# Editing a minibinder against bacterial ribosomal protein uL22

The target is the bacterial large ribosomal subunit protein uL22.

Target sequence: MEVRSIARFLRCGPQKVRRYAALIRGRGVAEARAILAVQPSPAAALLDKVLKSAAANAENNFALEPEALTVKTATADDGVTMPRVRYRARGRVDRIKKRTCHITVVLTDGEEE

Starting minibinder: TLRSLIEKLAETVEKLSKSKDVKEIKKELREIVKLLKKIAKELEGRPGAEQQIFQSQFAIKRTKRTIRKPSKKKVKRLVRQLRYFIRKLRKLVD

The predicted pose of the binder on its target:
């Protein structure tokens, strides 16, 4: 049984999320949350939020005990990159890019579909 | 009554957890399907039970799949899930 949660359009670069996704892949939900909780990064907090949502979905929709779940996949995909302007001295304008990402977490209890 | 169905389900799940013979396992799984269907029907008349109705429908599908291809791993996972679901049902009727 696989249960997923997706958070889209997060104001975070996907490469940072992928670093933390690699730390939690294959781990139990409780262990994965503990790993993310000690990270000082906003990317880890966003990933943990998606992980928590996936666990809640599993419990609420299917009566799956969170302690029986492991992280099957954790991925970050590129979202839209939003062009922004920043006004500088002497009438100059810098064009900056604000990166976004989509975080996907899939939990499993080990049973194949 | 809903309470009596929940307790009969709990009893049958515990029999399943101790069963080692495939014929006995399938017998207990078929009884679990019957009890889950009756529980789902009782829940339809109860306001605020929508989550448990959905959970019971999923449990029925998973139990039927386990009947078709039984294995020790599948039965163990199902027993764990059903024990958890029974706890949630007991809280609902308390």

Every structure here, and every gain, loss or tie in binding, is a computational estimate rather than a measurement.

## Q81L/Y84H/F85W/K88R

These edits all lie on the binder's helix 4. Gln81 hydrogen-bonds to the backbone of target Phe62, and Tyr84 to target Glu59. Phe85 rests on target Ala63, and Lys88 forms a salt bridge with target Glu59.

Relative to the starting design, our incumbent, modelled binding moves sharply downward. No reliable pose emerges, so the new contacts are unknown. Leucine cannot make Gln81's hydrogen bond, which is one plausible cost.

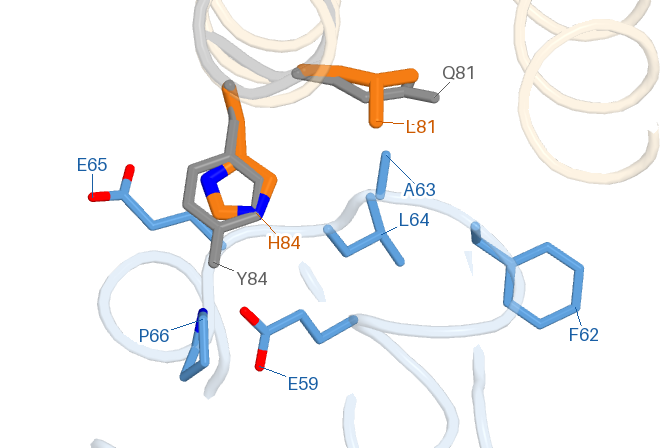
Y84H and Q81L overlaid on the earlier pose near target Glu59 and Phe62 to Pro66, with old side chains gray, new ones orange and target residues blue. These views use one predicted model apiece and draw its polar contacts as dashes; a bond that most other predictions lack is treated as absent in the text.

## F58H/R65E/R80Q/R87Y

On helix 3, Phe58 lies against target Met1 and Phe62, and Arg65 grazes target Glu113. On helix 4, Arg80 touches target Ala68, and Arg87 pairs with target Glu65.

This variant is predicted to bind less avidly than the incumbent. His58 keeps both neighbours, but the other new residues make no lasting contact, and binder Arg77 loses its hydrogen bond to target Gly110. Removing three arginines beside an acidic surface may be the problem.

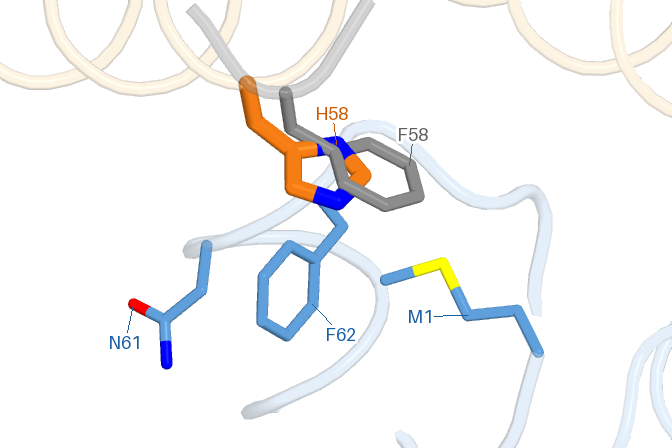
F58H with target Met1, Asn61 and Phe62.

## Q51H/Q55E/R77N/Y84W

In helix 3, Gln51 touches target Asn60, and Gln55 hydrogen-bonds to the backbone of target Glu59 and Asn60. In helix 4, Arg77 does likewise with target Asp109 and Gly110, while Tyr84 covers target Glu59 and Ala63 to Glu65.

Predicted binding deteriorates badly, leaving no trustworthy pose. Glutamate lacks glutamine's hydrogen-bond donor and asparagine lacks arginine's reach, so both backbone anchors may be lost.

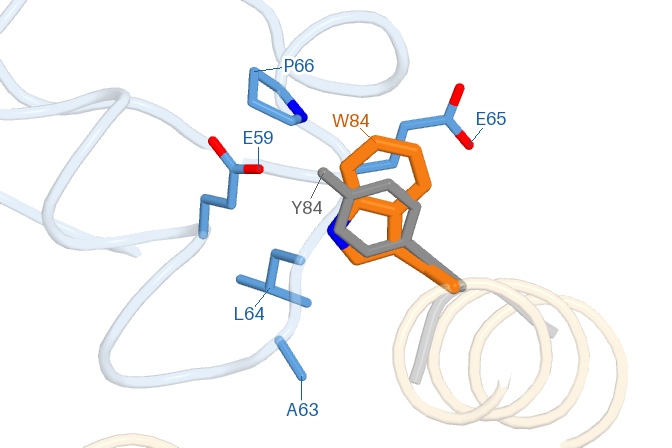
Y84W with target Glu59 and Ala63 to Pro66.

## R62K/R77Y/Q81E/Y84F

Binder Arg62, on helix 3, forms salt bridges with target Asp109 and Glu111. Arg77 and Gln81 bond to the target's backbone, and Tyr84 to its Glu59.

The modelled interaction suffers greatly, and the binder cannot be placed with confidence. Losing Arg77 while adding a carboxylate at 81 plausibly disfavors this acidic site, though no edit is isolated.

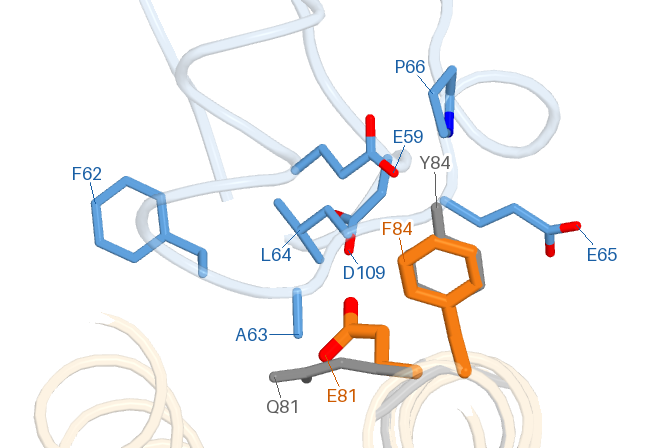
Y84F and Q81E on the earlier pose, near target Glu59, Phe62 to Pro66 and Asp109.

## F54Y/R62L/R77K/Q81W

Phe54, on helix 3, leans on target Asn61 and Phe62. Binder Arg62 and Arg77 hold the target's acidic C-terminal loop, and Gln81 sits against target Leu64.

This design is expected to bind far less tightly than the incumbent. Its pose is unresolved, but leucine cannot form salt bridges, and tryptophan may be too bulky at 81.

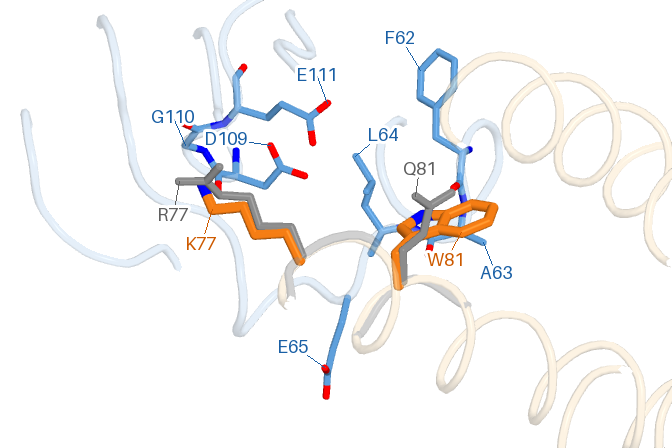
Q81W and R77K on the earlier pose, near target Phe62 to Glu65 and Asp109 to Glu111.

## Q51F/F54L/R77E

Binder Gln51 and Phe54 touch target Asn60 to Phe62, while Arg77 bonds to the backbone of target Asp109 and Gly110.

The target is expected to be bound worse than by the incumbent. Phe51 still meets target Asn60, and Leu54 only brushes target Asn61. Glu77 gives up the hydrogen bonds and sits near target Asp109 and Glu111, suggesting charge repulsion. A new bond from binder Lys73 to the backbone of target Gly110 evidently does not compensate.

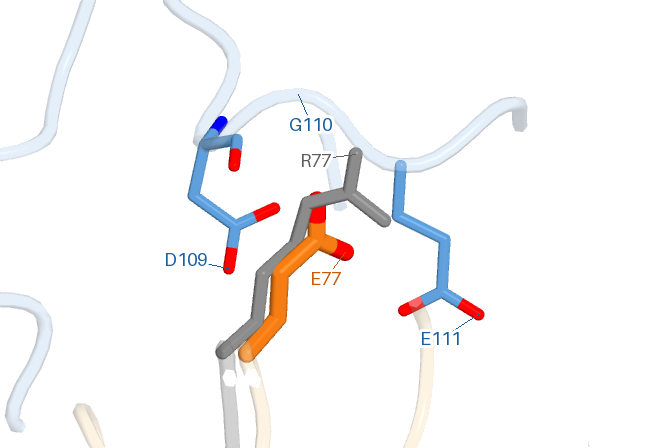
R77E with target Asp109, Gly110 and Glu111.

## Q51L/Q55K/K74W/K88E

Binder Gln51 and Gln55 both contact target Asn60. On helix 4, Lys74 just reaches target Glu111, and Lys88 pairs with target Glu59.

Computed binding falls steeply, with no dependable pose. Lysine may fit poorly where Gln55 meets the target's backbone, and Glu88 would face a like charge.

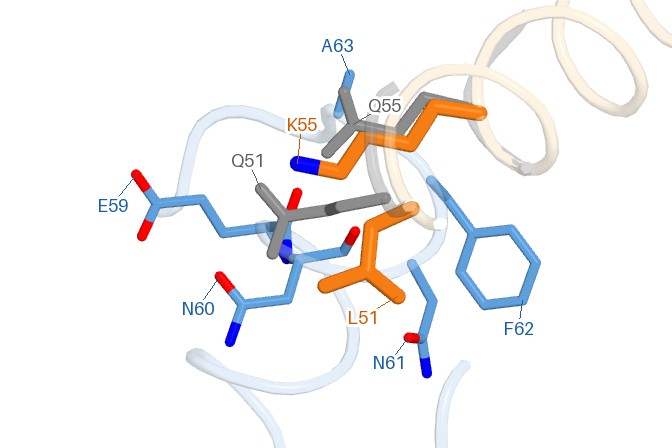
Q55K and Q51L on the earlier pose, near target Glu59 to Ala63.

## F54I/F58T/R62H

These edits run along helix 3, where Phe54 and Phe58 both contact target Phe62, and Arg62 bridges target Asp109 and Glu111.

The variant is predicted to bind much less avidly, and its placement is uncertain. Threonine offers less nonpolar surface than Phe58, and a short, mostly neutral histidine probably cannot span two carboxylates.

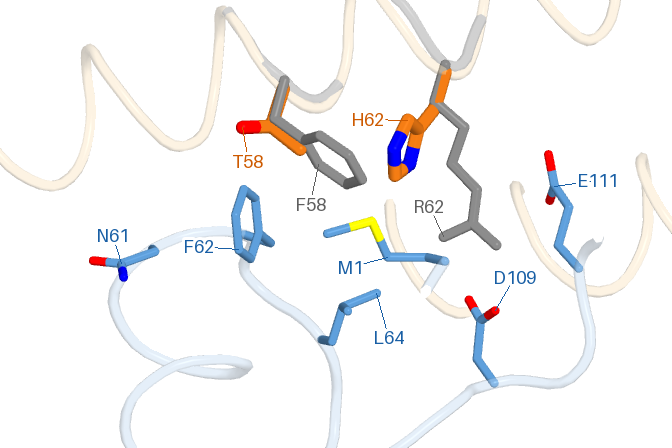
R62H and F58T on the earlier pose, near target Met1, Phe62, Asp109 and Glu111.

## A59I/K69R/Y84F

Binder Ala59, on helix 3, and Lys69, in a loop, make no persistent target contact. Tyr84 hydrogen-bonds to target Glu59 and covers target Ala63 to Glu65.

Predicted binding improves, and this design becomes the incumbent. Phe84 keeps the packing without the hydrogen bond, so the ring seems to matter more than the hydroxyl. Ile59 lightly touches target Ala63, and Arg69 stays clear. The gain cannot be assigned to one edit.

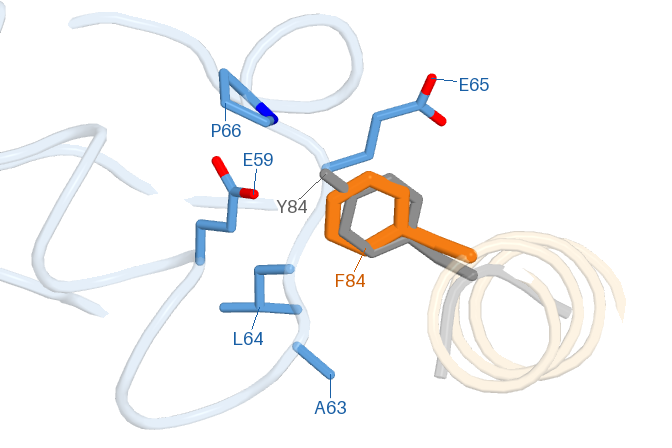
Y84F with target Glu59 and Ala63 to Pro66.

## R62Q/K74R/Q81L

Binder Arg62 pairs with target Asp109 and Glu111, Lys74 grazes the latter, and Gln81 bonds to the backbone of target Phe62.

The predicted interaction suffers heavily, and no convincing complex forms. K74R preserves charge, so suspicion falls on the edits that remove salt bridges and a backbone hydrogen bond.

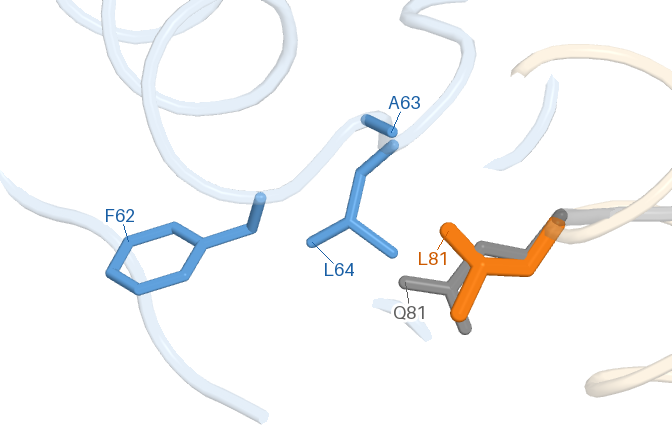
Q81L on the earlier pose, near target Phe62, Ala63 and Leu64.

## Q55L/R62W/Q81N

Binder Gln55 and Gln81 grip the target's backbone at Glu59, Asn60 and Phe62, while binder Arg62 holds the acidic loop.

This design is expected to bind far more weakly than the incumbent. There is no reliable pose to inspect, but leucine and tryptophan cannot reproduce those polar contacts, and asparagine may fall short.

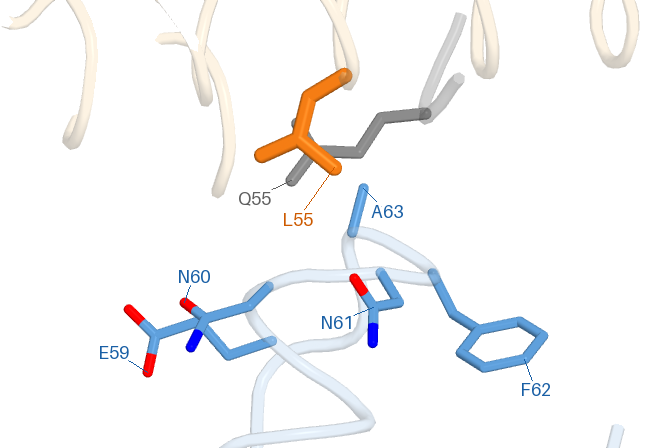
Q55L with target Glu59 to Ala63.

## F58L/R62K/F85E/K88Q

Binder Phe58 covers target Met1 and Phe62, and Phe85 covers target Ala63. Binder Arg62 and Lys88 both make salt bridges.

The target is predicted to be bound much worse, without a settled pose. Losing two aromatic rings, one to a carboxylate, could explain this whether or not lysine can replace Arg62.

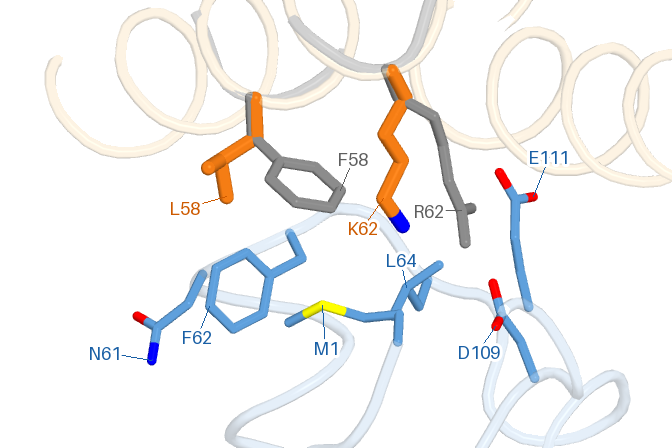
R62K and F58L on the earlier pose, near target Met1, Phe62, Asp109 and Glu111.

## R80P/Q81H/F84I

In the incumbent, Arg80 pairs with target Glu65 as well as touching target Ala68. Binder Gln81 bonds to target Phe62, and Phe84 spans target Glu59 and Ala63 to Glu65.

Modelled binding moves far downward, and the pose is again indeterminate. Proline removes a salt bridge and may distort helix 4 just where it meets the target.

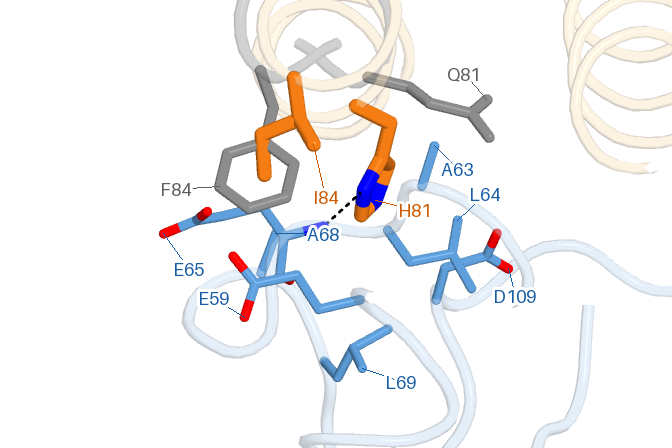
F84I and Q81H near target Glu59, Ala63 to Glu65 and Asp109.

## R62I/R77M/R80Q/K88R

All four binder residues form salt bridges in the incumbent: Arg62 with target Asp109 and Glu111, Arg77 with target Glu111, Arg80 with target Glu65, and Lys88 with target Glu59.

The variant is computed to bind far less avidly, and yields no credible pose. Three positive charges disappear together, probably eroding the match to the target's carboxylates.

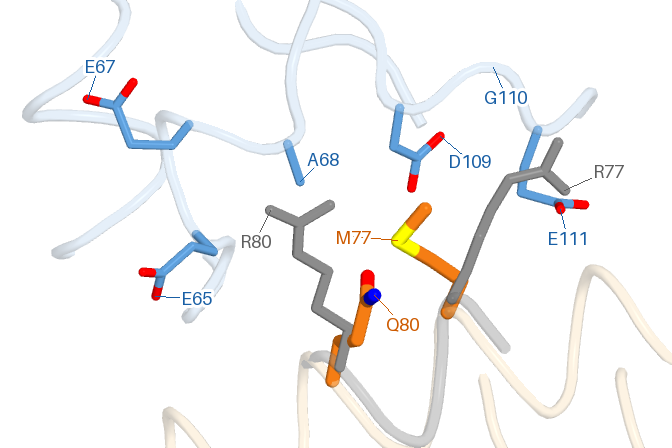
R77M and R80Q near target Glu65, Ala68 and Asp109 to Glu111.

## S4G/Q51R/F54G/K74R

Ser4, on helix 1, has no stable target contact. Binder Gln51 touches target Asn60, Phe54 lies against target Asn61 and Phe62, and Lys74 skims target Glu111.

Computed binding improves, making this the new incumbent. Arg51 keeps the contact with target Asn60, and Arg74 now rests against target Glu111. Gly4 makes no contact, and Gly54 scarcely reaches target Asn61, so that ring is dispensable here. Added positive charge may help, but the contacts do not fully explain the gain.

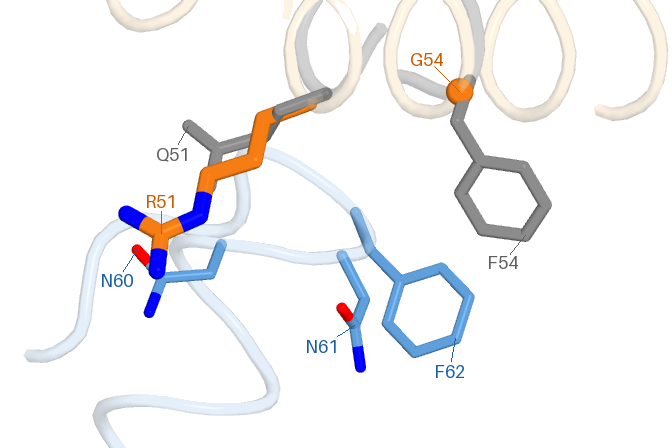
F54G and Q51R with target Asn60, Asn61 and Phe62.

## G54V/Q81N/R87I

Binder Gly54 grazes target Asn61, Gln81 bonds to the backbone of target Phe62, and Arg87 pairs with target Glu65.

The modelled interaction suffers. Val54 adds no real contact, and Ile87 drops the salt bridge. Asn81, one methylene shorter, loses the backbone bond and only brushes target Ala63 and Leu64, suggesting that reach matters. Binder Arg51 gains a hydrogen bond to target Asn60 and Lys88 settles against target Glu59, apparently to little effect.

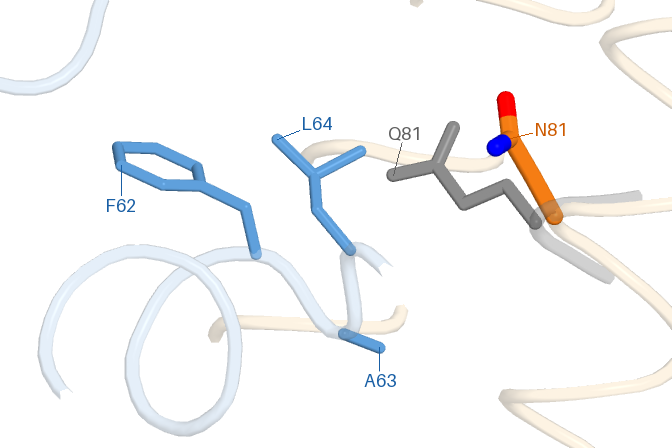
Q81N with target Phe62, Ala63 and Leu64.

## V13T/K27R/R87K/K88L

Val13 and Lys27, on helices 1 and 2, have no regular target contact. Binder Arg87 and Lys88 pair with target Glu65 and Glu59, respectively.

This design is expected to bind about as well as the incumbent, which stays. Thr13 and Arg27 remain out of contact. Both salt bridges vanish, while Leu88 meets target Ala63 and binder Arg62 lies closer against target Glu111. Those bridges therefore seem replaceable, perhaps offset by the new packing.

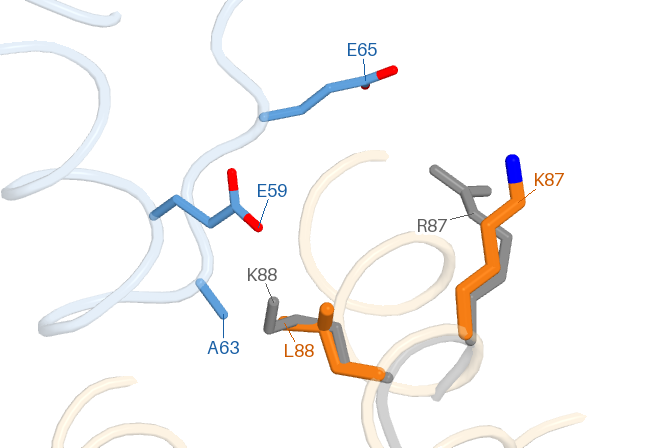
K88L and R87K with target Glu59, Ala63 and Glu65.

## What this target wants from a binder

The best design carries A59I/K69R/Y84F and S4G/Q51R/F54G/K74R. It has a confidently modelled interface and is predicted to bind far better than the start.

Final sequence: TLRGLIEKLAETVEKLSKSKDVKEIKKELREIVKLLKKIAKELEGRPGAERQIGQSQFIIKRTKRTIRRPSKKRVKRLVRQLRFFIRKLRKLVD

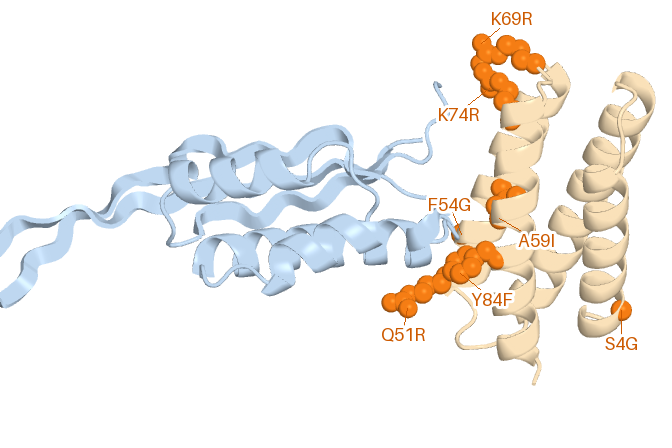
The final complex, with the target pale blue, the binder pale orange and side chains that differ from the start as orange spheres.

The predictions favor glutamines at binder positions 55 and 81, bonding to the target's backbone at Glu59, Asn60 and Phe62. They favor arginines at 62 and 77 against target Asp109 to Glu111, supported by Arg74, with Arg80 facing target Glu65. Phenylalanines supply the packing: 58 against target Met1 and Phe62, and 84 and 85 around target Ala63. Every design altering 55, 58, 62, 77, 80, 81 or 85 fares worse, though none changes those positions singly.

There is more freedom elsewhere: 51 accepts arginine, 54 needs no ring, 84 needs no hydroxyl, and the salt bridges from 87 and 88 can be traded. The predictions argue against placing acidic side chains near the target's carboxylates, stripping several arginines at once, shortening or replacing the anchoring glutamines, and putting proline in helix 4.